# Substitutions in a nanobody designed against S-adenosylmethionine decarboxylase

The target is S-adenosylmethionine decarboxylase proenzyme from Bacillota.

Target sequence: MRALGRHVLAEVYGCSFEILNDIKKVEEIMVKAALEAGAEIREVCFHKFSPQGVSGVVVISESHLAIHTWPELGYAAVDVFTCGERVNPWDACRYLTEKFKAADVHATEIERGVIEPPQAAAVNL

Starting nanobody, numbered sequentially rather than by an antibody scheme: QVQLVESGGGLVQAEGSLRLSCLVSGDVDSILLMGWYRQAPGKQREFVARIAPDGSTEYADSVRGRFTISKDNSKKTLYLQMGSLQPEDTAVYYCRLQARGLYWGQGTQVTVSS

Computed backbone of the complex, before any changes:
Amino acid sequence: MRALGRHVLAEVYGCSFEILNDIKKVEEIMVKAALEAGAEIREVCFHKFSPQGVSGVVVISESHLAIHTWPELGYAAVDVFTCGERVNPWDACRYLTEKFKAADVHATEIERGVIEPPQAAAVNL
Amino acid sequence: QVQLVESGGGLVQAEGSLRLSCLVSGDVDSILLMGWYRQAPGKQREFVARIAPDGSTEYADSVRGRFTISKDNSKKTLYLQMGSLQPEDTAVYYCRLQARGLYWGQGTQVTVSS
Repeated sequence: MRALGRHVLAEVYGCSFEILNDIKKVEEIMVKAALEAGAEIREVCFHKFSPQGVSGVVVISESHLAIHTWPELGYAAVDVFTCGERVNPWDACRYLTEKFKAADVHATEIERGVIEPPQAAAVNL
Repeated sequence: QVQLVESGGGLVQAEGSLRLSCLVSGDVDSILLMGWYRQAPGKQREFVARIAPDGSTEYADSVRGRFTISKDNSKKTLYLQMGSLQPEDTAVYYCRLQARGLYWGQGTQVTVSS
């Protein structure tokens, strides 16, 4: 592994208002997505906004998952950040895509923690 | 490399049926969704149907009850069974694969005459 972590950013489209506006359901799906990916849950924090919308974080031993929903648009922004090789963030994305009943998803993986120290010639360290 | 190749399009009379196929070649990593989109002349590409790895499906309201999406994992093929076709279904139909990579087919023309 050349990077410390894998960060999947997922745009989730075409979800029902009712699912995306239900804080208990959103939390359940996100926690189960983490478990399906093989993660170990550490902390969970979800908030319901007025008049609508849910934001939340699932802290795992291998980093975190995060979400913010726009039920009025049928859209959610999802982050799945994992470190190590045990947890596959794409398994979490598959689970949440299925359970949110998304019509479409656009997902991109970004490597995080690509650490390259400055060249020795650059300065005195 | 991953390729999607559609087939089964053509000219059909209103109320007719067609079955589209999309053959997936190559090694695909981390499938999230497989689906069909369509684009009529002068319009934006629009969602038609999708199927997830667990077999769950979703449809656009305009095609619900008339179209059926399915897959055959052993043949690496996605299908769209289109029934009760109407002239407004005329479009280029595209296969789409949402995975670790994002893939589109070249499209297949469906023309429904009145």

All structures and outcomes here are computed predictions, not laboratory measurements.

## The three CDRs along the target's helix and strand

The first variant is P53G+Q98E. In the starting nanobody, which is the initial reference, P53 in CDR2 rests against R94 of a target helix, and Q98 in CDR3 lies over V105 and H106 of a target strand. The modelled interface deteriorates sharply, and no reliable binding arrangement is predicted. Glycine may loosen CDR2, or glutamate may be unwelcome near the acidic target D104, but the two effects cannot be separated.

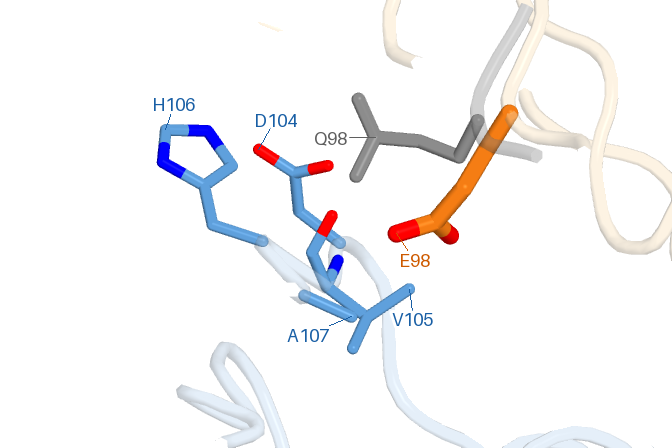
Q98E, overlaid on the reference pose, with the old side chain gray, the new one orange and target D104, V105, H106 and A107 blue. In every panel, a dashed line is a polar contact in that particular model; a bond that most other predictions lack is treated as absent in the text.

L32F+L33I alters adjacent CDR1 leucines. L32 spans helix and strand, touching target W90, C93, R94 and V105, while L33 meets target T97, D104 and V105. The pair is expected to hurt greatly, and the nanobody can no longer be placed with confidence. Both replacements are hydrophobic, which suggests that size or branching matters at one or both positions.

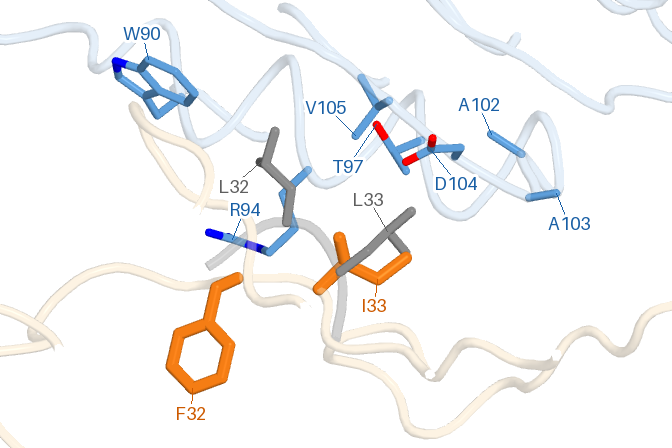
L32F+L33I on the reference pose, among target W90, R94, T97 and A102 through V105.

A99G removes a methyl group from CDR3, where alanine only grazes target W90. The modelled interface improves, and this variant becomes the reference. G99 makes light contact with target W90 and A107, too small a difference to explain the gain. Glycine may let the loop adopt a more comfortable backbone conformation.

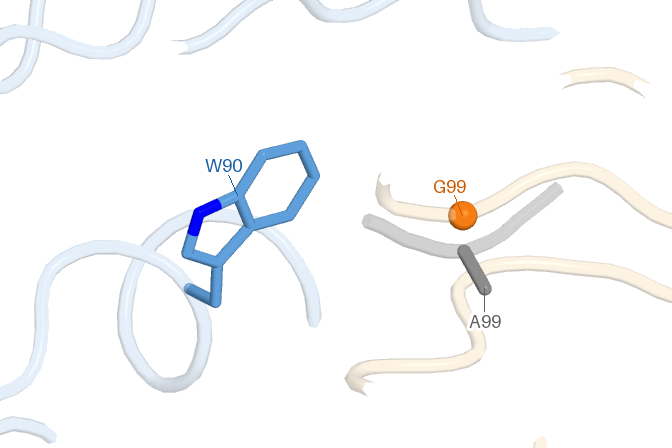
A99G beside target W90.

R50N+P53E+R100N changes CDR2 and CDR3 together. R50 hydrogen-bonds to the backbone of target A102 and leans on target A103, and P53 touches target R94. R100 lies against target W90 and forms a salt bridge with target E109, although the like-charged target R6 is close. A large deterioration of the modelled interface follows, with no dependable pose. Asparagine lacks both the reach and the charge of arginine, so either arginine's loss could be responsible, as could replacing the proline.

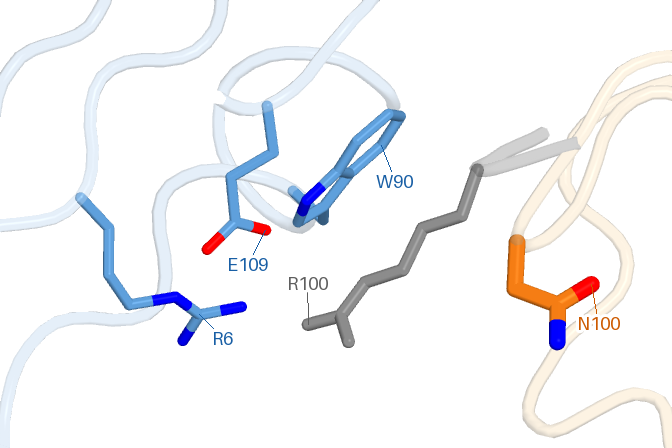
R100N superimposed on the reference pose, with target R6, W90 and E109.

## CDR2 at the end of the target helix

D54G removes a CDR2 side chain next to target E98. D54 lies against that glutamate despite their shared charge, and hydrogen-bonds to it through its own backbone. The substitution is expected to hurt badly. G54 only brushes target E98, and the hydrogen bond is gone. Since glycine retains the backbone atoms, the aspartate may be holding the loop in a bonding conformation, a benefit that would outweigh the repulsion.

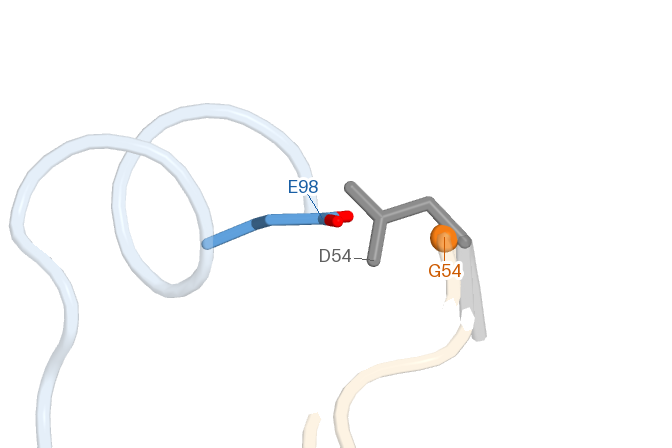
D54G next to target E98.

With E58Y, an aromatic ring replaces a CDR2 glutamate that scarcely reaches K101 and A102 in a target loop. The modelled interface deteriorates. Y58 does settle against target A103, so the contacts alone do not account for the decline.

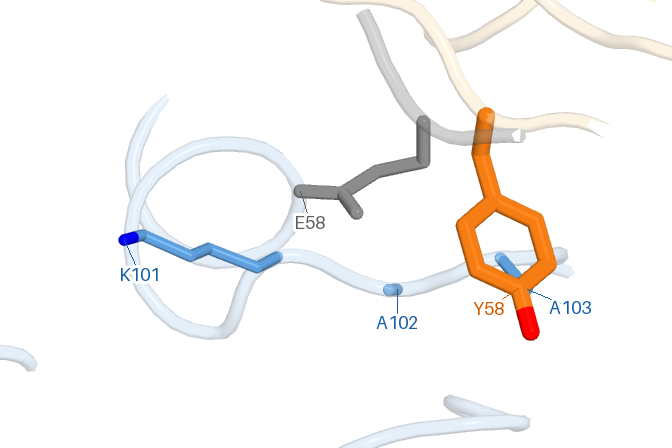
E58Y facing target K101, A102 and A103.

R50W places tryptophan where arginine bonds to the backbone of target A102 and covers target A103. This is expected to hurt severely, and the predicted complex becomes uncertain. The rigid, neutral ring probably cannot reproduce the way arginine's flexible chain delivers a charged hydrogen-bond donor to the target backbone.

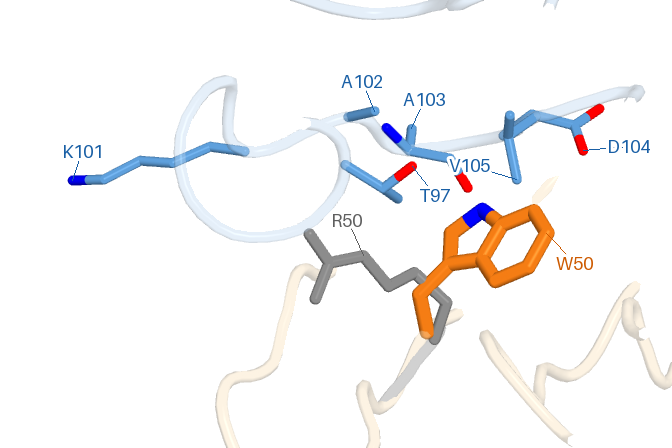
R50W laid onto the reference pose, with target T97 and K101 through V105.

## CDR3 and CDR1 against the target strand

R96W+G99Y+R100G rebuilds much of CDR3. R96 forms a salt bridge with target D104 and a hydrogen bond with target H106. G99 skims target W90 and A107, and R100 contacts target W90 and E109. The modelled interface deteriorates greatly, leaving no trustworthy contacts to inspect. Removing both salt bridges is a plausible cause, though the added aromatic rings could also crowd the loop.

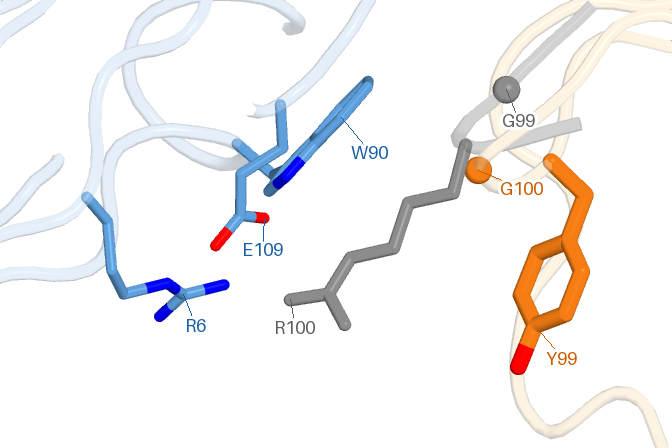
G99Y+R100G on the reference pose, near target R6, W90 and E109.

R100L changes only the arginine that lies on target W90 and pairs with target E109 near target R6. It is expected to hurt substantially, and no convincing pose emerges. Leucine could in principle cover the tryptophan while avoiding repulsion from target R6, so the result suggests that arginine's length or polar tip is worth more here.

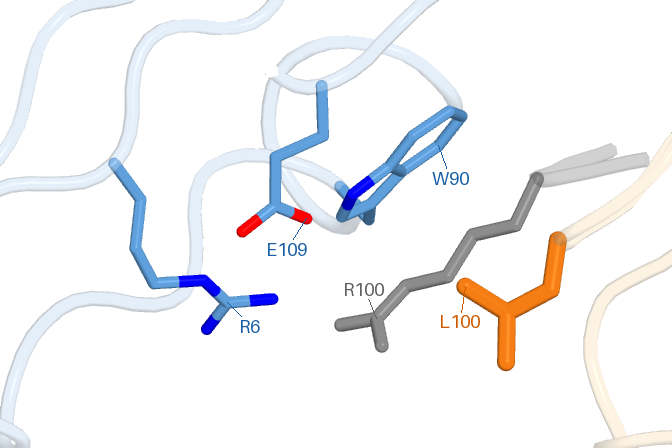
R100L overlaid on the reference pose, with target R6, W90 and E109.

L32I+R96W pairs a change of branching in CDR1 with an aromatic residue in CDR3. L32 nestles among target W90, C93, R94 and V105, and R96 engages target D104 and H106. Here too the modelled interface deteriorates steeply, and the nanobody's position is unresolved. Tryptophan cannot supply the salt bridge, and isoleucine may fit the leucine's site poorly, but neither substitution is isolated.

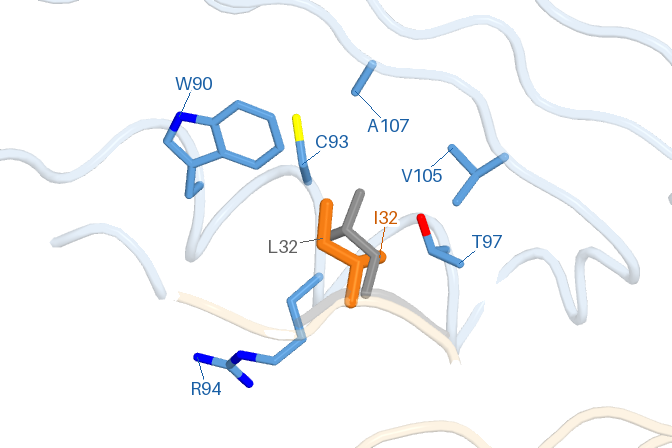
L32I on the reference pose, surrounded by target W90, C93, R94, T97, V105 and A107.

R96T puts a short, neutral side chain in place of the partner of target D104 and H106. On its own, it is expected to hurt greatly, with no reliable complex predicted. Threonine can form hydrogen bonds, but it probably lacks the reach and positive charge that this part of the strand favors.

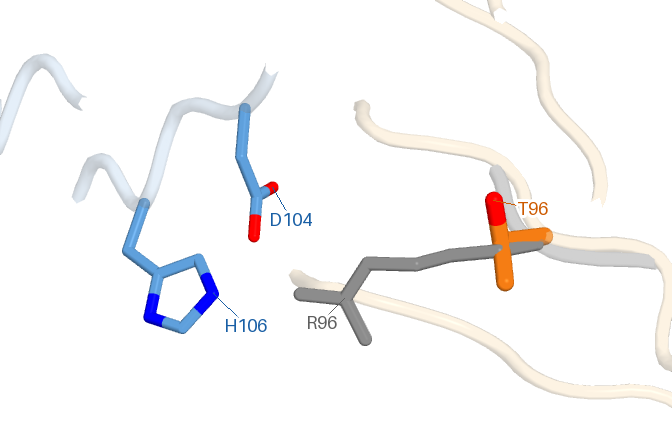
R96T superimposed on the reference pose, opposite target D104 and H106.

## The target loops and the rim of the interface

E58K reverses the charge of the CDR2 glutamate that lightly touches target K101 and A102. The substitution is expected to help and joins A99G in the reference. K58 hydrogen-bonds to the backbones of target G14 and K101 and rests on target A103. Lysine's flexible chain and ammonium tip probably suit the carbonyl oxygens of these loops, to which glutamate cannot donate and with which tyrosine makes no bond. A positive residue can thus approach a target lysine when its partner is the backbone.

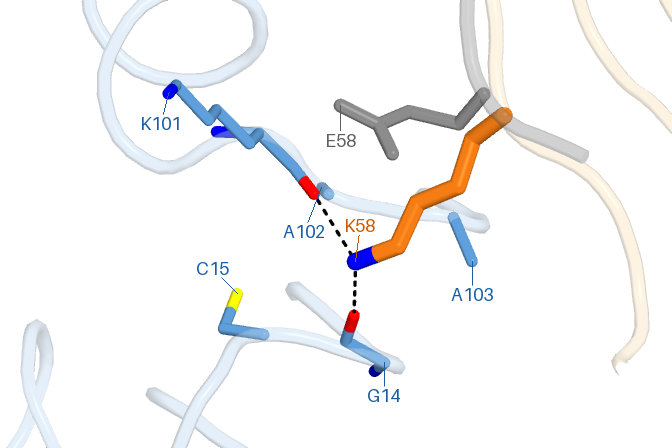
E58K with target G14, C15, K101, A102 and A103.

R50K keeps the positive charge of the arginine contacting target A102 and A103 but shortens the side chain. The modelled interface deteriorates drastically, and the pose is no longer dependable. Charge alone appears insufficient at this position, where arginine's longer reach and flat array of hydrogen-bond donors may be needed.

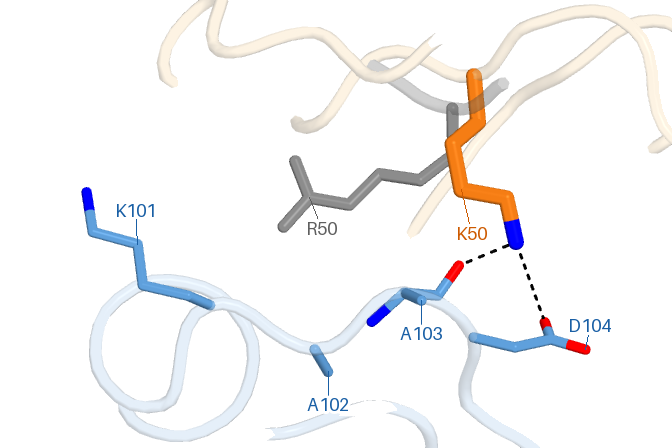
R50K beside target K101, A102, A103 and D104.

S30D+L102T alters CDR1, where S30 touches target W90, and CDR3, where L102 lies against target H106. The modelled interface improves, and both substitutions are carried forward. D30 keeps the tryptophan contact and adds a hydrogen bond to target N88, despite sitting near the acidic target D91. T102 only grazes target H106, and the salt bridge from binder R100 to target E109 disappears. The new hydrogen bond may outweigh these costs, although neither substitution can be credited separately. The gain also suggests that the value of binder R100 goes beyond its salt bridge.

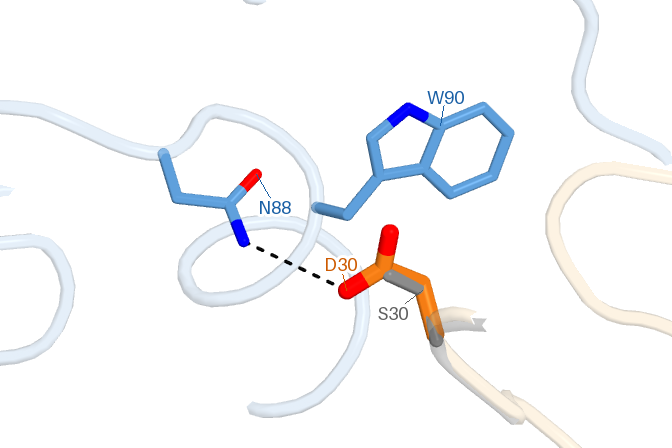
S30D alongside target N88 and W90.

## The central helix and strand contacts

L32M+D54E+R96M touches every CDR. L32 sits among target W90, C93, R94 and V105, and D54 contacts target E98. In this reference, R96 lies against target D104, forms a salt bridge with it and bonds to the backbone of target V105. The combination is expected to hurt severely and yields no credible pose. Given R96T, losing that arginine could be enough, so the two more conservative substitutions cannot be judged.

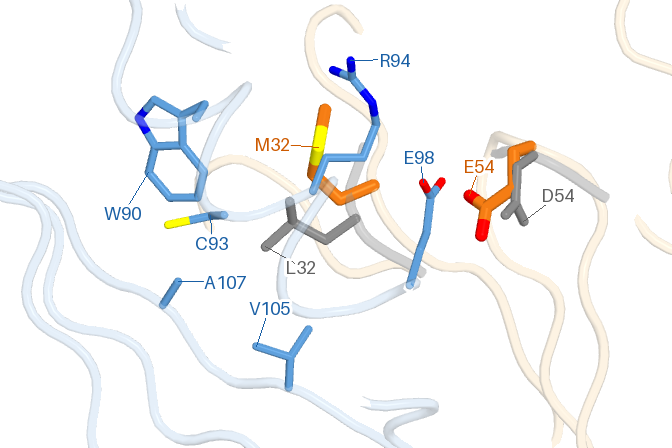
L32M+D54E on the reference pose, with target W90, C93, R94, E98, V105 and A107.

R50T+Q98E+G99R removes an arginine from CDR2 and places opposite charges side by side in CDR3. R50 engages target A102 and A103, while Q98 covers target V105 and H106 and now bonds to the backbone of target A107. G99 brushes target W90 and A107. The modelled interface deteriorates by a wide margin, and its geometry is uncertain. Lost backbone hydrogen bonds and crowding at binder position 99 are both possible causes.

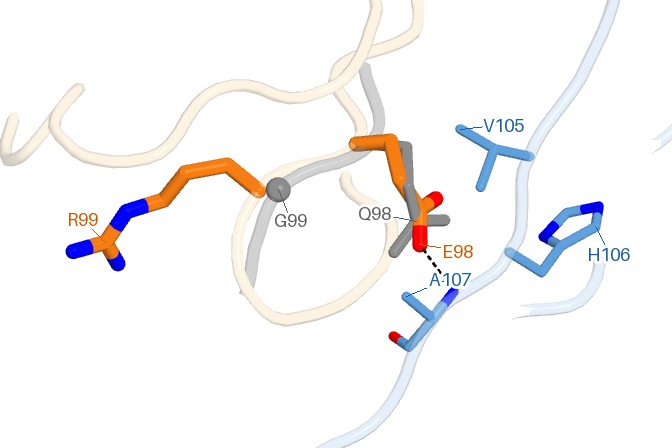
Q98E+G99R along target V105, H106 and A107.

A52L+P53V+G55E remodels CDR2 opposite the helix. A52 scarcely meets target E98, P53 rests on target R94, and G55 has no consistent target contact. Together they are expected to help, and all three enter the reference. L52 lies against target T97 and E98, V53 keeps the contact with target R94, and E55 still has no steady partner. Elsewhere, binder R100 regains its salt bridge to target E109, while binder L33 loses contact with target T97. Fuller coverage of the helix by leucine is a plausible explanation, but the gain belongs to the combination.

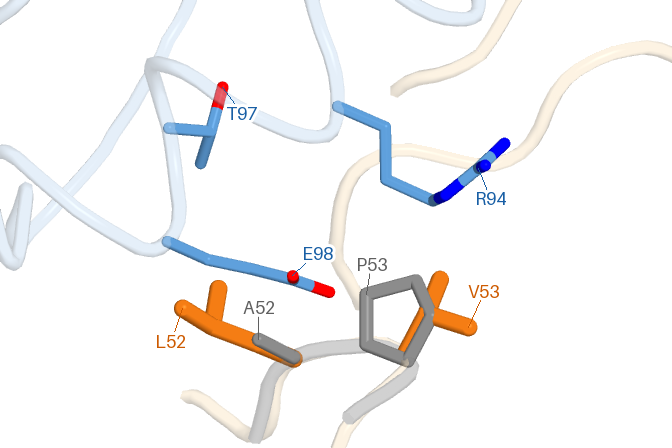
A52L+P53V facing target R94, T97 and E98.

R50V+Q98L puts hydrophobic side chains at two positions that bond to the target backbone. R50 bonds to target A102 and touches target A103, and Q98 bonds to target A107 while covering target V105 and H106. The modelled interface deteriorates heavily, with no well-defined placement. Neither new side chain can form a hydrogen bond, which probably contributes.

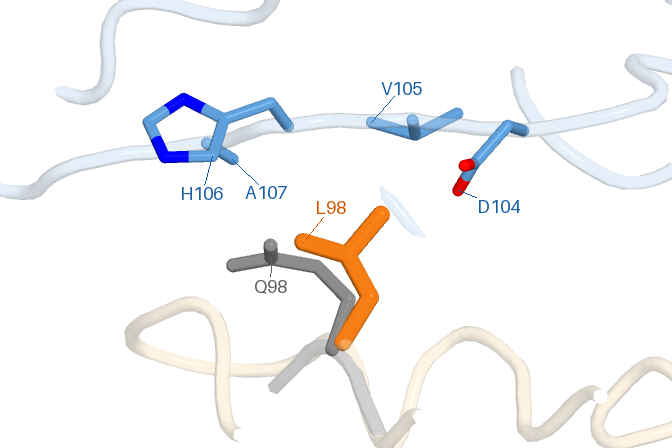
Q98L overlaid on the reference pose, with target D104, V105, H106 and A107.

R50V alone replaces the arginine at target A102 and A103, leaving binder Q98 intact. It is expected to hurt greatly. V50 still touches target A103, but the backbone hydrogen bond is lost, and binder R96 no longer fits closely against target D104. Together with R50W and R50K, this suggests that neither hydrophobic contact nor charge can replace arginine's particular bonding geometry.

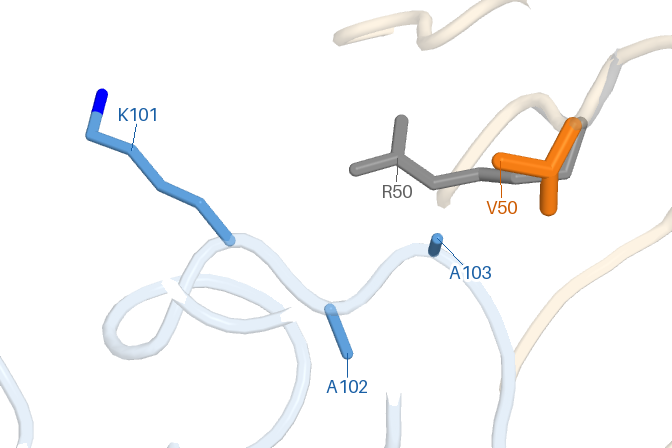
R50V near target K101, A102 and A103.

## The complete interface

The best design overall carries S30D+A52L+P53V+G55E+E58K+A99G+L102T. Its modelled interface improves greatly on that of the starting nanobody and is predicted with confidence.

Final sequence: QVQLVESGGGLVQAEGSLRLSCLVSGDVDDILLMGWYRQAPGKQREFVARILVDESTKYADSVRGRFTISKDNSKKTLYLQMGSLQPEDTAVYYCRLQGRGTYWGQGTQVTVSS

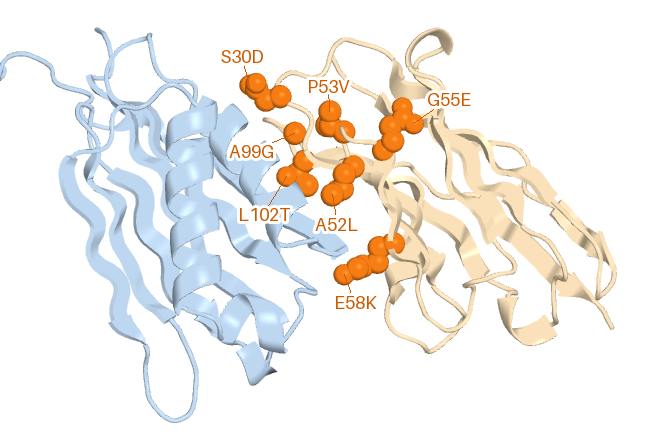
The whole final complex, with the target pale blue, the binder pale orange and the side chains that differ from the start as orange spheres.

Along the target strand and adjoining loops, the predictions favor long hydrogen-bond donors, often aimed at backbone atoms. Binder R50 bonds to target A102, binder K58 to target G14 and K101, and binder R96 to target V105 while pairing with target D104. Binder R100 spans target W90 and E109. Single substitutions support all four choices. Binder Q98 bonds to the backbone of target A107, but is changed only in combinations. In the final model, binder T102 bonds to target H106, and the unvaried framework residues Y37 and F47 meet target D104 and A103, respectively.

Around the helix, the predictions favor aliphatic side chains at binder positions 32, 52 and 53, with binder L33 on the neighboring strand and binder D30 reaching target N88, although all of these rest on combined substitutions. They also favor aspartate at binder position 54 and glycine at 99, possibly for loop shape.

The changes to avoid are replacing binder R50, R96 or R100, even with lysine at position 50, placing tyrosine at 58, and reshaping both CDR1 leucines at once. The predictions also argue against removing a residue merely because a like charge is nearby, since its other contacts may be worth more than the repulsion costs.